# Mutating a minibinder against bacterial single-stranded DNA-binding protein

The target is a bacterial single-stranded DNA-binding protein, which protects exposed DNA during replication and repair. The site considered here spans several β-strands, their neighboring loops and the C-terminal tail, and the binder is a helical protein of 84 residues. All structures and binding outcomes described here are computed, not measured.

Target sequence: MYQQITLAGYLGRDPEMRYTPKGDAVTDFSVATSRKDDTIWFKVNVWGSQAEACNQYLKKGSKVLVVGRLLAGPDGNPITFTRKDGTTGSSFEVSAYEVKFLDSKQESQEISF

Starting binder sequence: SPEAELEEPLFFEGITTARKGLRAFIKENGLKGASTKEVLKLFVKKIKEDPVLKEAIKNIMKVQDGDNQAMVNFMLDQVADIKQ

Folding the sequences together gives this model.
């Protein structure tokens, strides 16, 4: 049995690193990726030495390539949570086993926003 | 962080809105054959005159910390992806 998610996109906020009760490092960040006009938001979990690297080098707006596995809730469906107003939210979550930091390759342009 | 939580949904919505506007702009102006740089130069002029696009760009730029070069690089990536 096999499933893998490969995605490239941009961080919507700075990574947040923490340690589990067992002492394992984990870094979480979100990635926005798009196909045509649809934009999908993934929560990415990174463990161990890569977690430390992600926390050190990534920031909001950084571009990344992520390879990992889609996570499911206890029932095999998307992970869900309860919001403050009592409604149910869900999350596309990925456990990464590889994160590549993608450099900006464009030269400076005389374009101003 | 609380600041990041306020920016994230607007970043997502901003990307969606900007990509829709960019795709329509390329089609309406026959720009599929133009370079990514040329497309973006022309699209920036359209942004200035469209309050919906202005707001979308503002929301994306907040995540880019107002860094104009980072925003140019981001938008060139969107142009290249959309032209595929």

The binder's helix 1 lies across target Tyr10, Gly12, Thr39 and Trp41 and reaches the loop bearing Asp37. Helices 2, 3 and 4 gather around Ile111 and Phe113 of the target's tail. Each variant introduces mutations into the best binder so far, called the template, and is compared with it.

## Pro9Glu/Lys37Val

Pro9Glu/Lys37Val is predicted to boost binding greatly. In helix 2, Lys37 only grazes target Ile111, whereas Val37 rests against target Gln109. Position 9 makes no stable target contact in either form, but removing a proline may regularize helix 1. That helix gains a backbone hydrogen bond to target Thr39 and packing against Asp37, while shedding some other contacts. Either mutation could be responsible, and both pass into the new template.

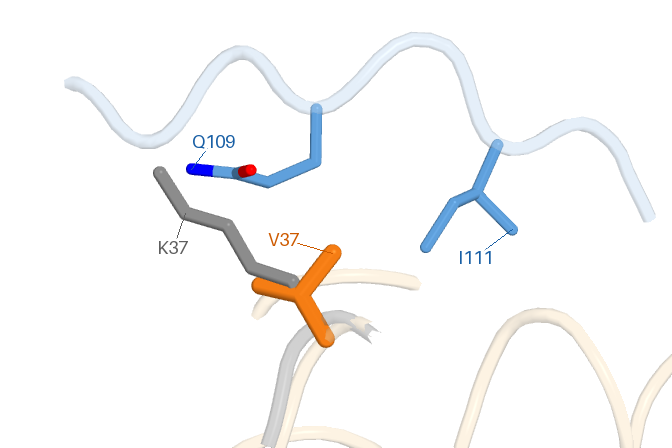
Lys37Val beside target Gln109 and Ile111, with the old side chain gray, the new one orange and target residues blue. Each close-up shows one of several predicted models, with close polar atoms joined by dashes; only those that persist from model to model count as bonds in the text.

## Phe11Ala/Gln69Arg

Predicted binding diminishes sharply with Phe11Ala/Gln69Arg. In the template, Phe11 of helix 1 covers target Tyr10 and Gly12, and Gln69 of helix 4 hydrogen-bonds to the backbone of target Glu107. The variant cannot be placed reliably on the target. Glycine leaves room for a ring to lie close to the backbone, a space alanine probably cannot fill, although Arg69 may share the blame.

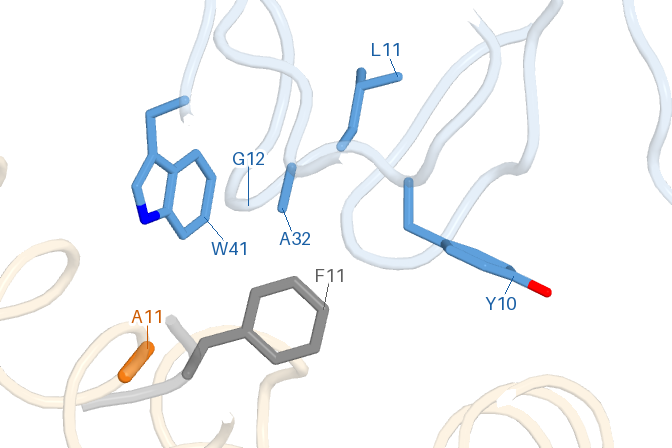
Phe11Ala with target Tyr10, Gly12, Ala32 and Trp41.

## Glu5Lys/Lys20Gly

Glu5Lys/Lys20Gly, both in helix 1, is expected to diminish binding. The charge reversal removes a salt bridge to target Arg13, and Gly20 scarcely reaches target Asp37, against which the lysine packs. Two hydrogen bonds to target Thr39 also disappear, perhaps because glycine loosens the helix.

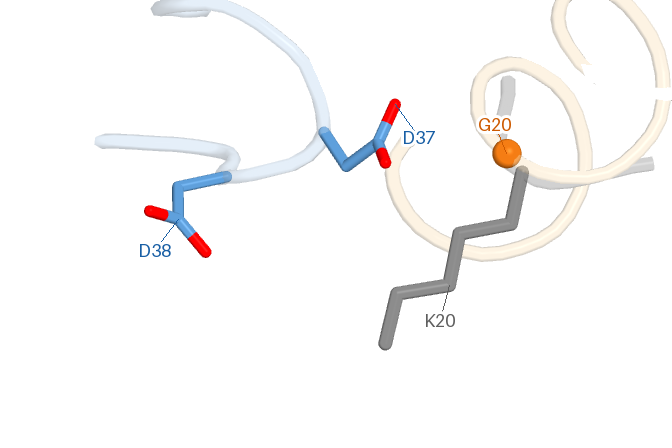
Lys20Gly near target Asp37 and Asp38.

## Val37Leu/Leu40Tyr

The helix 2 pair Val37Leu/Leu40Tyr diminishes predicted binding. Leu37 retains little of valine's contact with target Gln109. Tyr40 still meets target Phe113, but exchanges packing against Ile111 for a hydrogen bond to its backbone. Binder Asn68 and Val72 also lose contacts with target Ile111, suggesting that the added bulk displaces the tail.

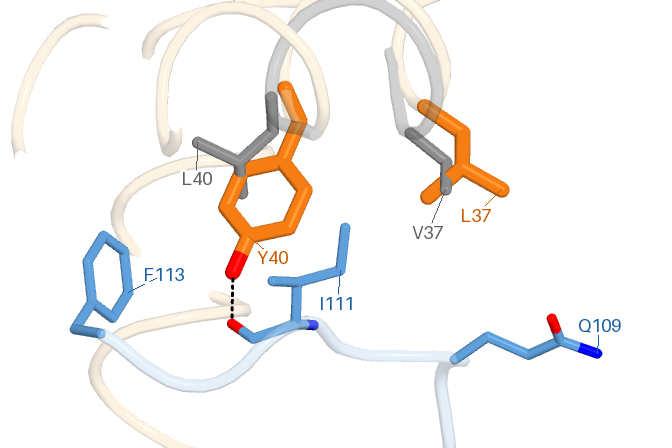
Val37Leu/Leu40Tyr with target Gln109, Ile111 and Phe113.

## Glu8Ala/Ile82Thr

Glu8Ala/Ile82Thr is predicted to diminish binding severely. The template's Glu8, in helix 1, lies against target Gly12 and forms a salt bridge with Arg13, while Ile82 in helix 4 has no steady target partner. No dependable complex emerges for the variant. Losing the charge pair is a plausible cause, but Thr82 could also disturb the binder's fold.

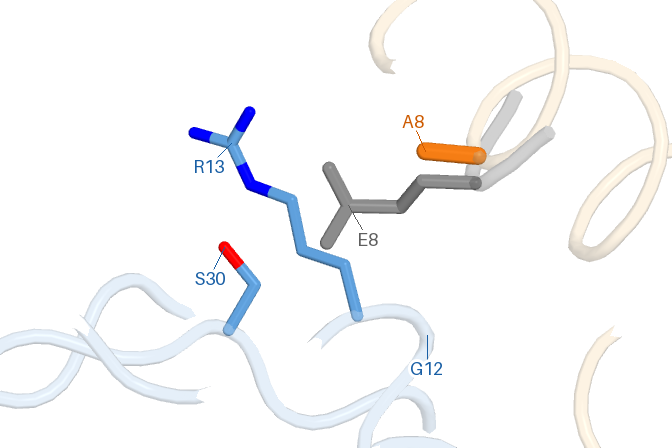
Glu8Ala laid onto the template's pose, with target Gly12, Arg13 and Ser30.

## Ala4Val/Asp77Asn

With Ala4Val/Asp77Asn, computed binding is greatly diminished. Ala4 in helix 1 only brushes target Arg13, but Asp77 in helix 4 makes both a hydrogen bond to target Tyr10 and a salt bridge to target Lys63. Asparagine has a similar shape without the charge, which may explain the loss. The variant's placement is uncertain, however, and valine's poor fit to helices could contribute.

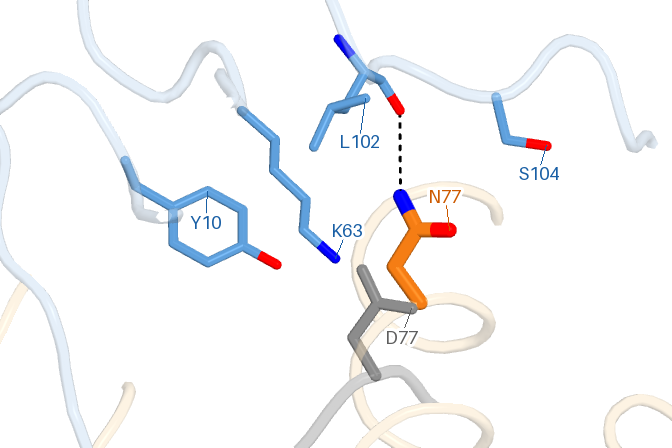
Asp77Asn among target Tyr10, Lys63, Leu102 and Ser104.

## Val63Ala/Asp65Glu

Val63Ala/Asp65Glu is expected to diminish binding strongly. Val63 in helix 3 packs against target Gly12 and Lys60, and Asp65 in the following loop forms a salt bridge with that lysine. Both replacements make only glancing contacts. Alanine seems too short, and glutamate, despite keeping the charge, may hold it in a less useful place.

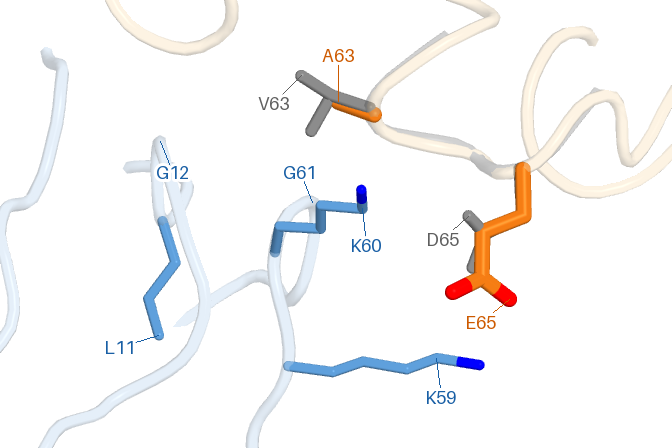
Val63Ala/Asp65Glu near target Gly12, Lys59, Lys60 and Gly61.

## Asn68Met/Val72Leu

Asn68Met/Val72Leu, in helix 4, leaves predicted binding about the same. Asn68 hydrogen-bonds to the target backbone at Ile111 and Phe113, whereas Met68 packs against Phe113. Leu72 keeps valine's contact with target Ile111 but trades Phe113 for Glu107. New packing may offset the lost hydrogen bonds. Neither mutation is retained.

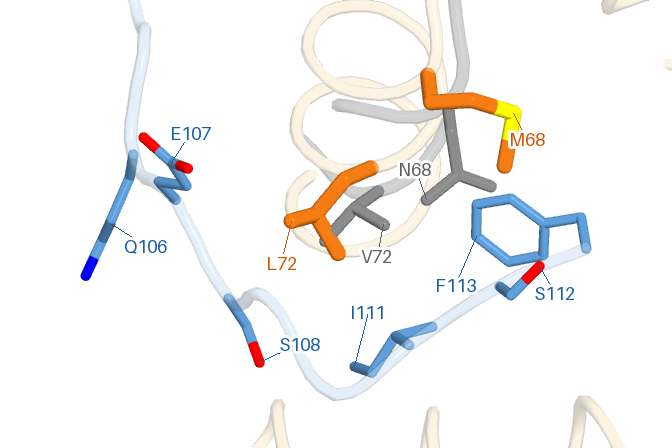
Asn68Met/Val72Leu alongside target Glu107, Ile111, Ser112 and Phe113.

## Ala4Met/Thr16Tyr

Predicted binding is much diminished by Ala4Met/Thr16Tyr in helix 1. Met4 reaches target Trp41, where alanine merely skims Arg13. Tyr16, however, gives up threonine's hydrogen bonds to target Thr39 and leans on Asp37, against which binder Arg19 and Lys20 no longer pack. The large ring probably fits poorly where the helix closely approaches the strand.

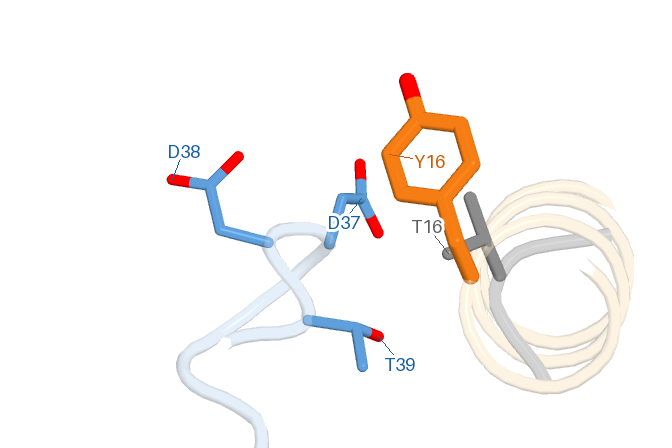
Thr16Tyr with target Asp37, Asp38 and Thr39.

## Leu40Phe/Phe74Trp

Leu40Phe/Phe74Trp is predicted to diminish binding. Both positions keep their target partners: Ile111 and Phe113 for position 40, and Tyr10 for position 74 in helix 4. Elsewhere, target Ile111 exchanges contact with binder Val72 for Val44, and helix 1 loses some hold on target Asp37 and Thr39. The larger rings may shift the fit, though the contacts offer no clear explanation.

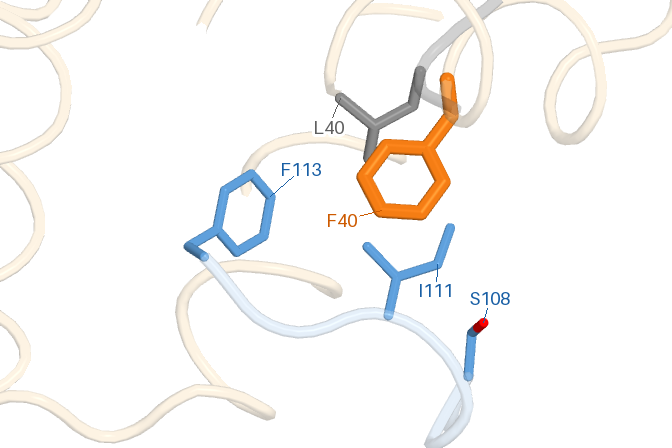
Leu40Phe beside target Ser108, Ile111 and Phe113.

## Arg19His/Lys41Arg

Arg19His/Lys41Arg diminishes modelled binding. In helix 1, His19 still touches target Ser34 and Lys36, but lacks arginine's hydrogen bond to the Lys36 backbone and its packing against Asp37. In helix 2, Arg41 keeps little of lysine's contact with target Ile111. Either histidine's shorter reach or the looser tail contact could account for the result.

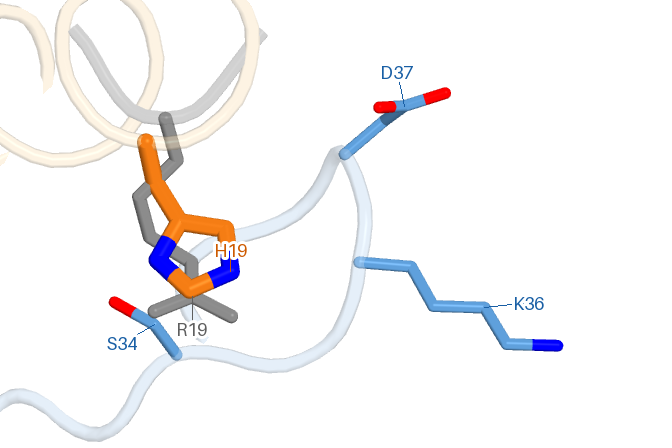
Arg19His with target Ser34, Lys36 and Asp37.

## Glu5Trp/Ile15Asn

Glu5Trp/Ile15Asn, in helix 1, is expected to diminish binding greatly. Tryptophan cannot reproduce Glu5's salt bridge to target Arg13. Ile15 only lightly touches target Ala32, Ser34 and Thr39, but a polar asparagine might be costly to bury there or might weaken the helix. With no trustworthy bound structure for the variant, these explanations remain tentative.

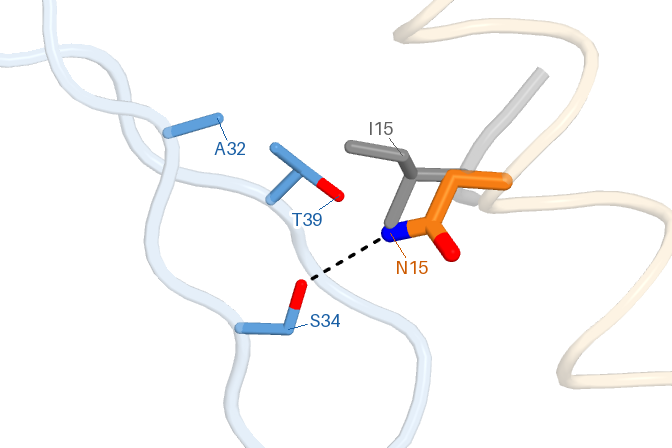
Ile15Asn near target Ala32, Ser34 and Thr39.

## Phe12Tyr/Met61Ile

Predicted binding is essentially unchanged by Phe12Tyr/Met61Ile. In helix 1, Tyr12 preserves phenylalanine's contacts with target Ala32, Thr39 and Trp41. In helix 3, Ile61 meets target Phe113 as methionine does. Similar side chains appear to suffice at both positions. New polar contacts from binder Thr16 and Arg19 to target Asp37 bring no evident net gain, and the template stands.

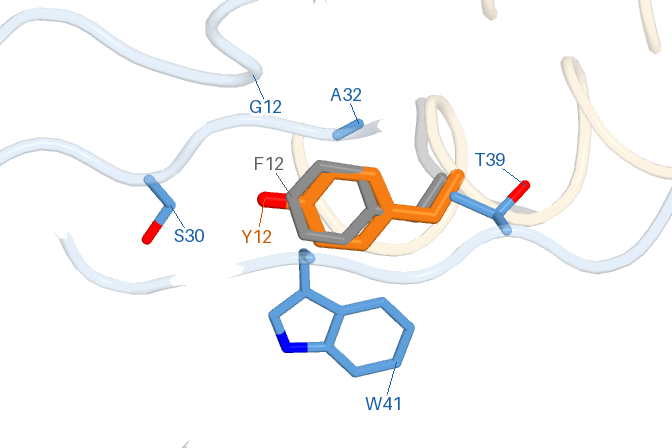
Phe12Tyr among target Ala32, Thr39 and Trp41.

## Leu40Ile/Val44Ile

Leu40Ile/Val44Ile is predicted to be neutral for binding and is not adopted. Both helix 2 positions still contact target Phe113, and position 40 keeps target Ile111, although binder Gln69 loses its hydrogen bond to target Glu107. Together with the tyrosine and phenylalanine variants, this suggests that position 40 suits aliphatic side chains better than rings, though none is tested alone.

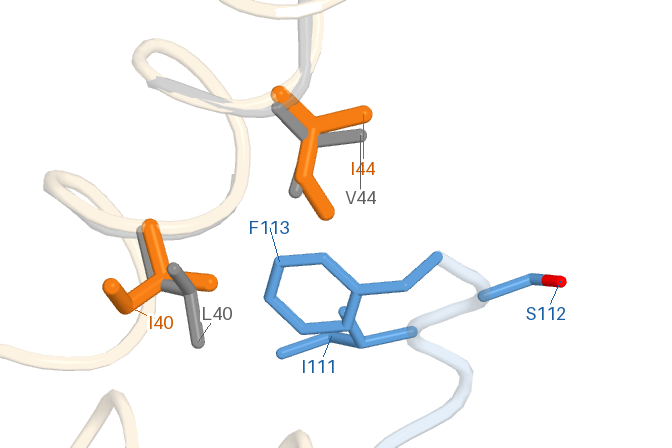
Leu40Ile/Val44Ile with target Ile111, Ser112 and Phe113.

## Gln64Met/Ala70Lys

Gln64Met/Ala70Lys is predicted to boost binding. In helix 3, Gln64 only skims target Tyr10 and Gly61, whereas Met64 settles against Gly61. In helix 4, Ala70 has no stable target contact, and Lys70 brings a positive charge near target Lys59, normally an unfavorable arrangement. Better nonpolar packing may outweigh that repulsion, but the two effects are not separated. Both mutations join the template.

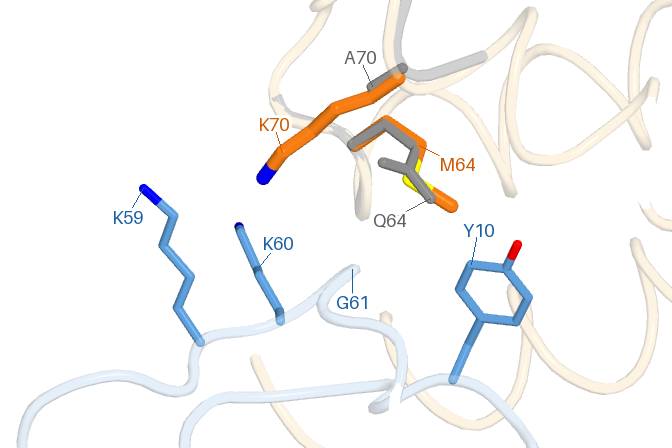
Gln64Met/Ala70Lys near target Tyr10, Lys59, Lys60 and Gly61.

## Ala4Ser/Lys62Asn

With Ala4Ser/Lys62Asn, computed binding stays roughly level. Before and after mutation, position 4 in helix 1 just grazes target Arg13, and position 62 in helix 3 does the same with target Lys60. These peripheral contacts probably contribute little, and the template is kept.

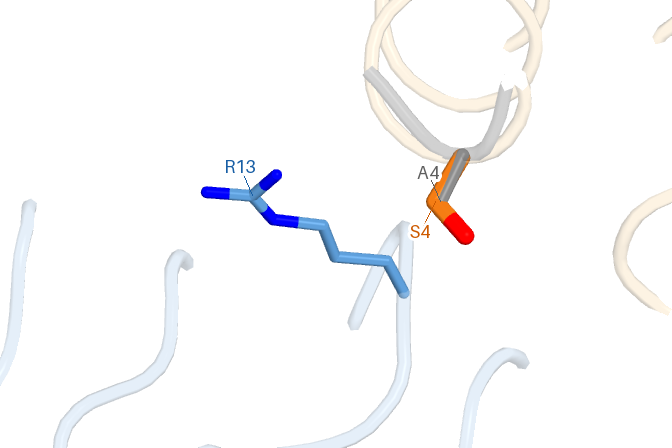
Ala4Ser beside target Arg13.

## The resulting design

The best design carries Pro9Glu/Lys37Val/Gln64Met/Ala70Lys. Its interface is modelled with confidence, and it is predicted to bind far better than the starting binder.

Final binder sequence: SPEAELEEELFFEGITTARKGLRAFIKENGLKGASTVEVLKLFVKKIKEDPVLKEAIKNIMKVMDGDNQKMVNFMLDQVADIKQ

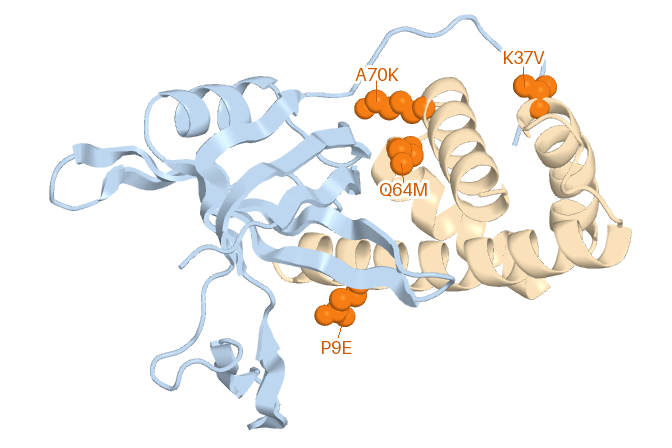
The final complex, with the target pale blue, the binder pale orange and side chains that differ from the start as orange spheres.

## What this target wants from a binder

Because the mutations come in pairs, preferences at single positions are inferences. Along helix 1, the predictions favor aromatic rings at positions 11 and 12, over target Tyr10 and Trp41 respectively, a small hydrogen-bonding threonine at 16 facing target Thr39, and a long arginine at 19 reaching the target Lys36 backbone. They also favor the acidic binder residues Glu8, Asp65 and Asp77 opposite target Arg13, Lys60 and Lys63.

Around the target's tail, the predictions favor valine at binder position 37 and medium-sized nonpolar side chains at 40, 44 and 61. Binder Val63 and Met64 supply similar packing near target Lys60 and Gly61. The changes to avoid, as modelled, are removing or repositioning the acidic groups, shrinking positions 11 or 63, placing rings at 16 or 40, and putting proline or glycine at positions 9 and 20, respectively, of helix 1.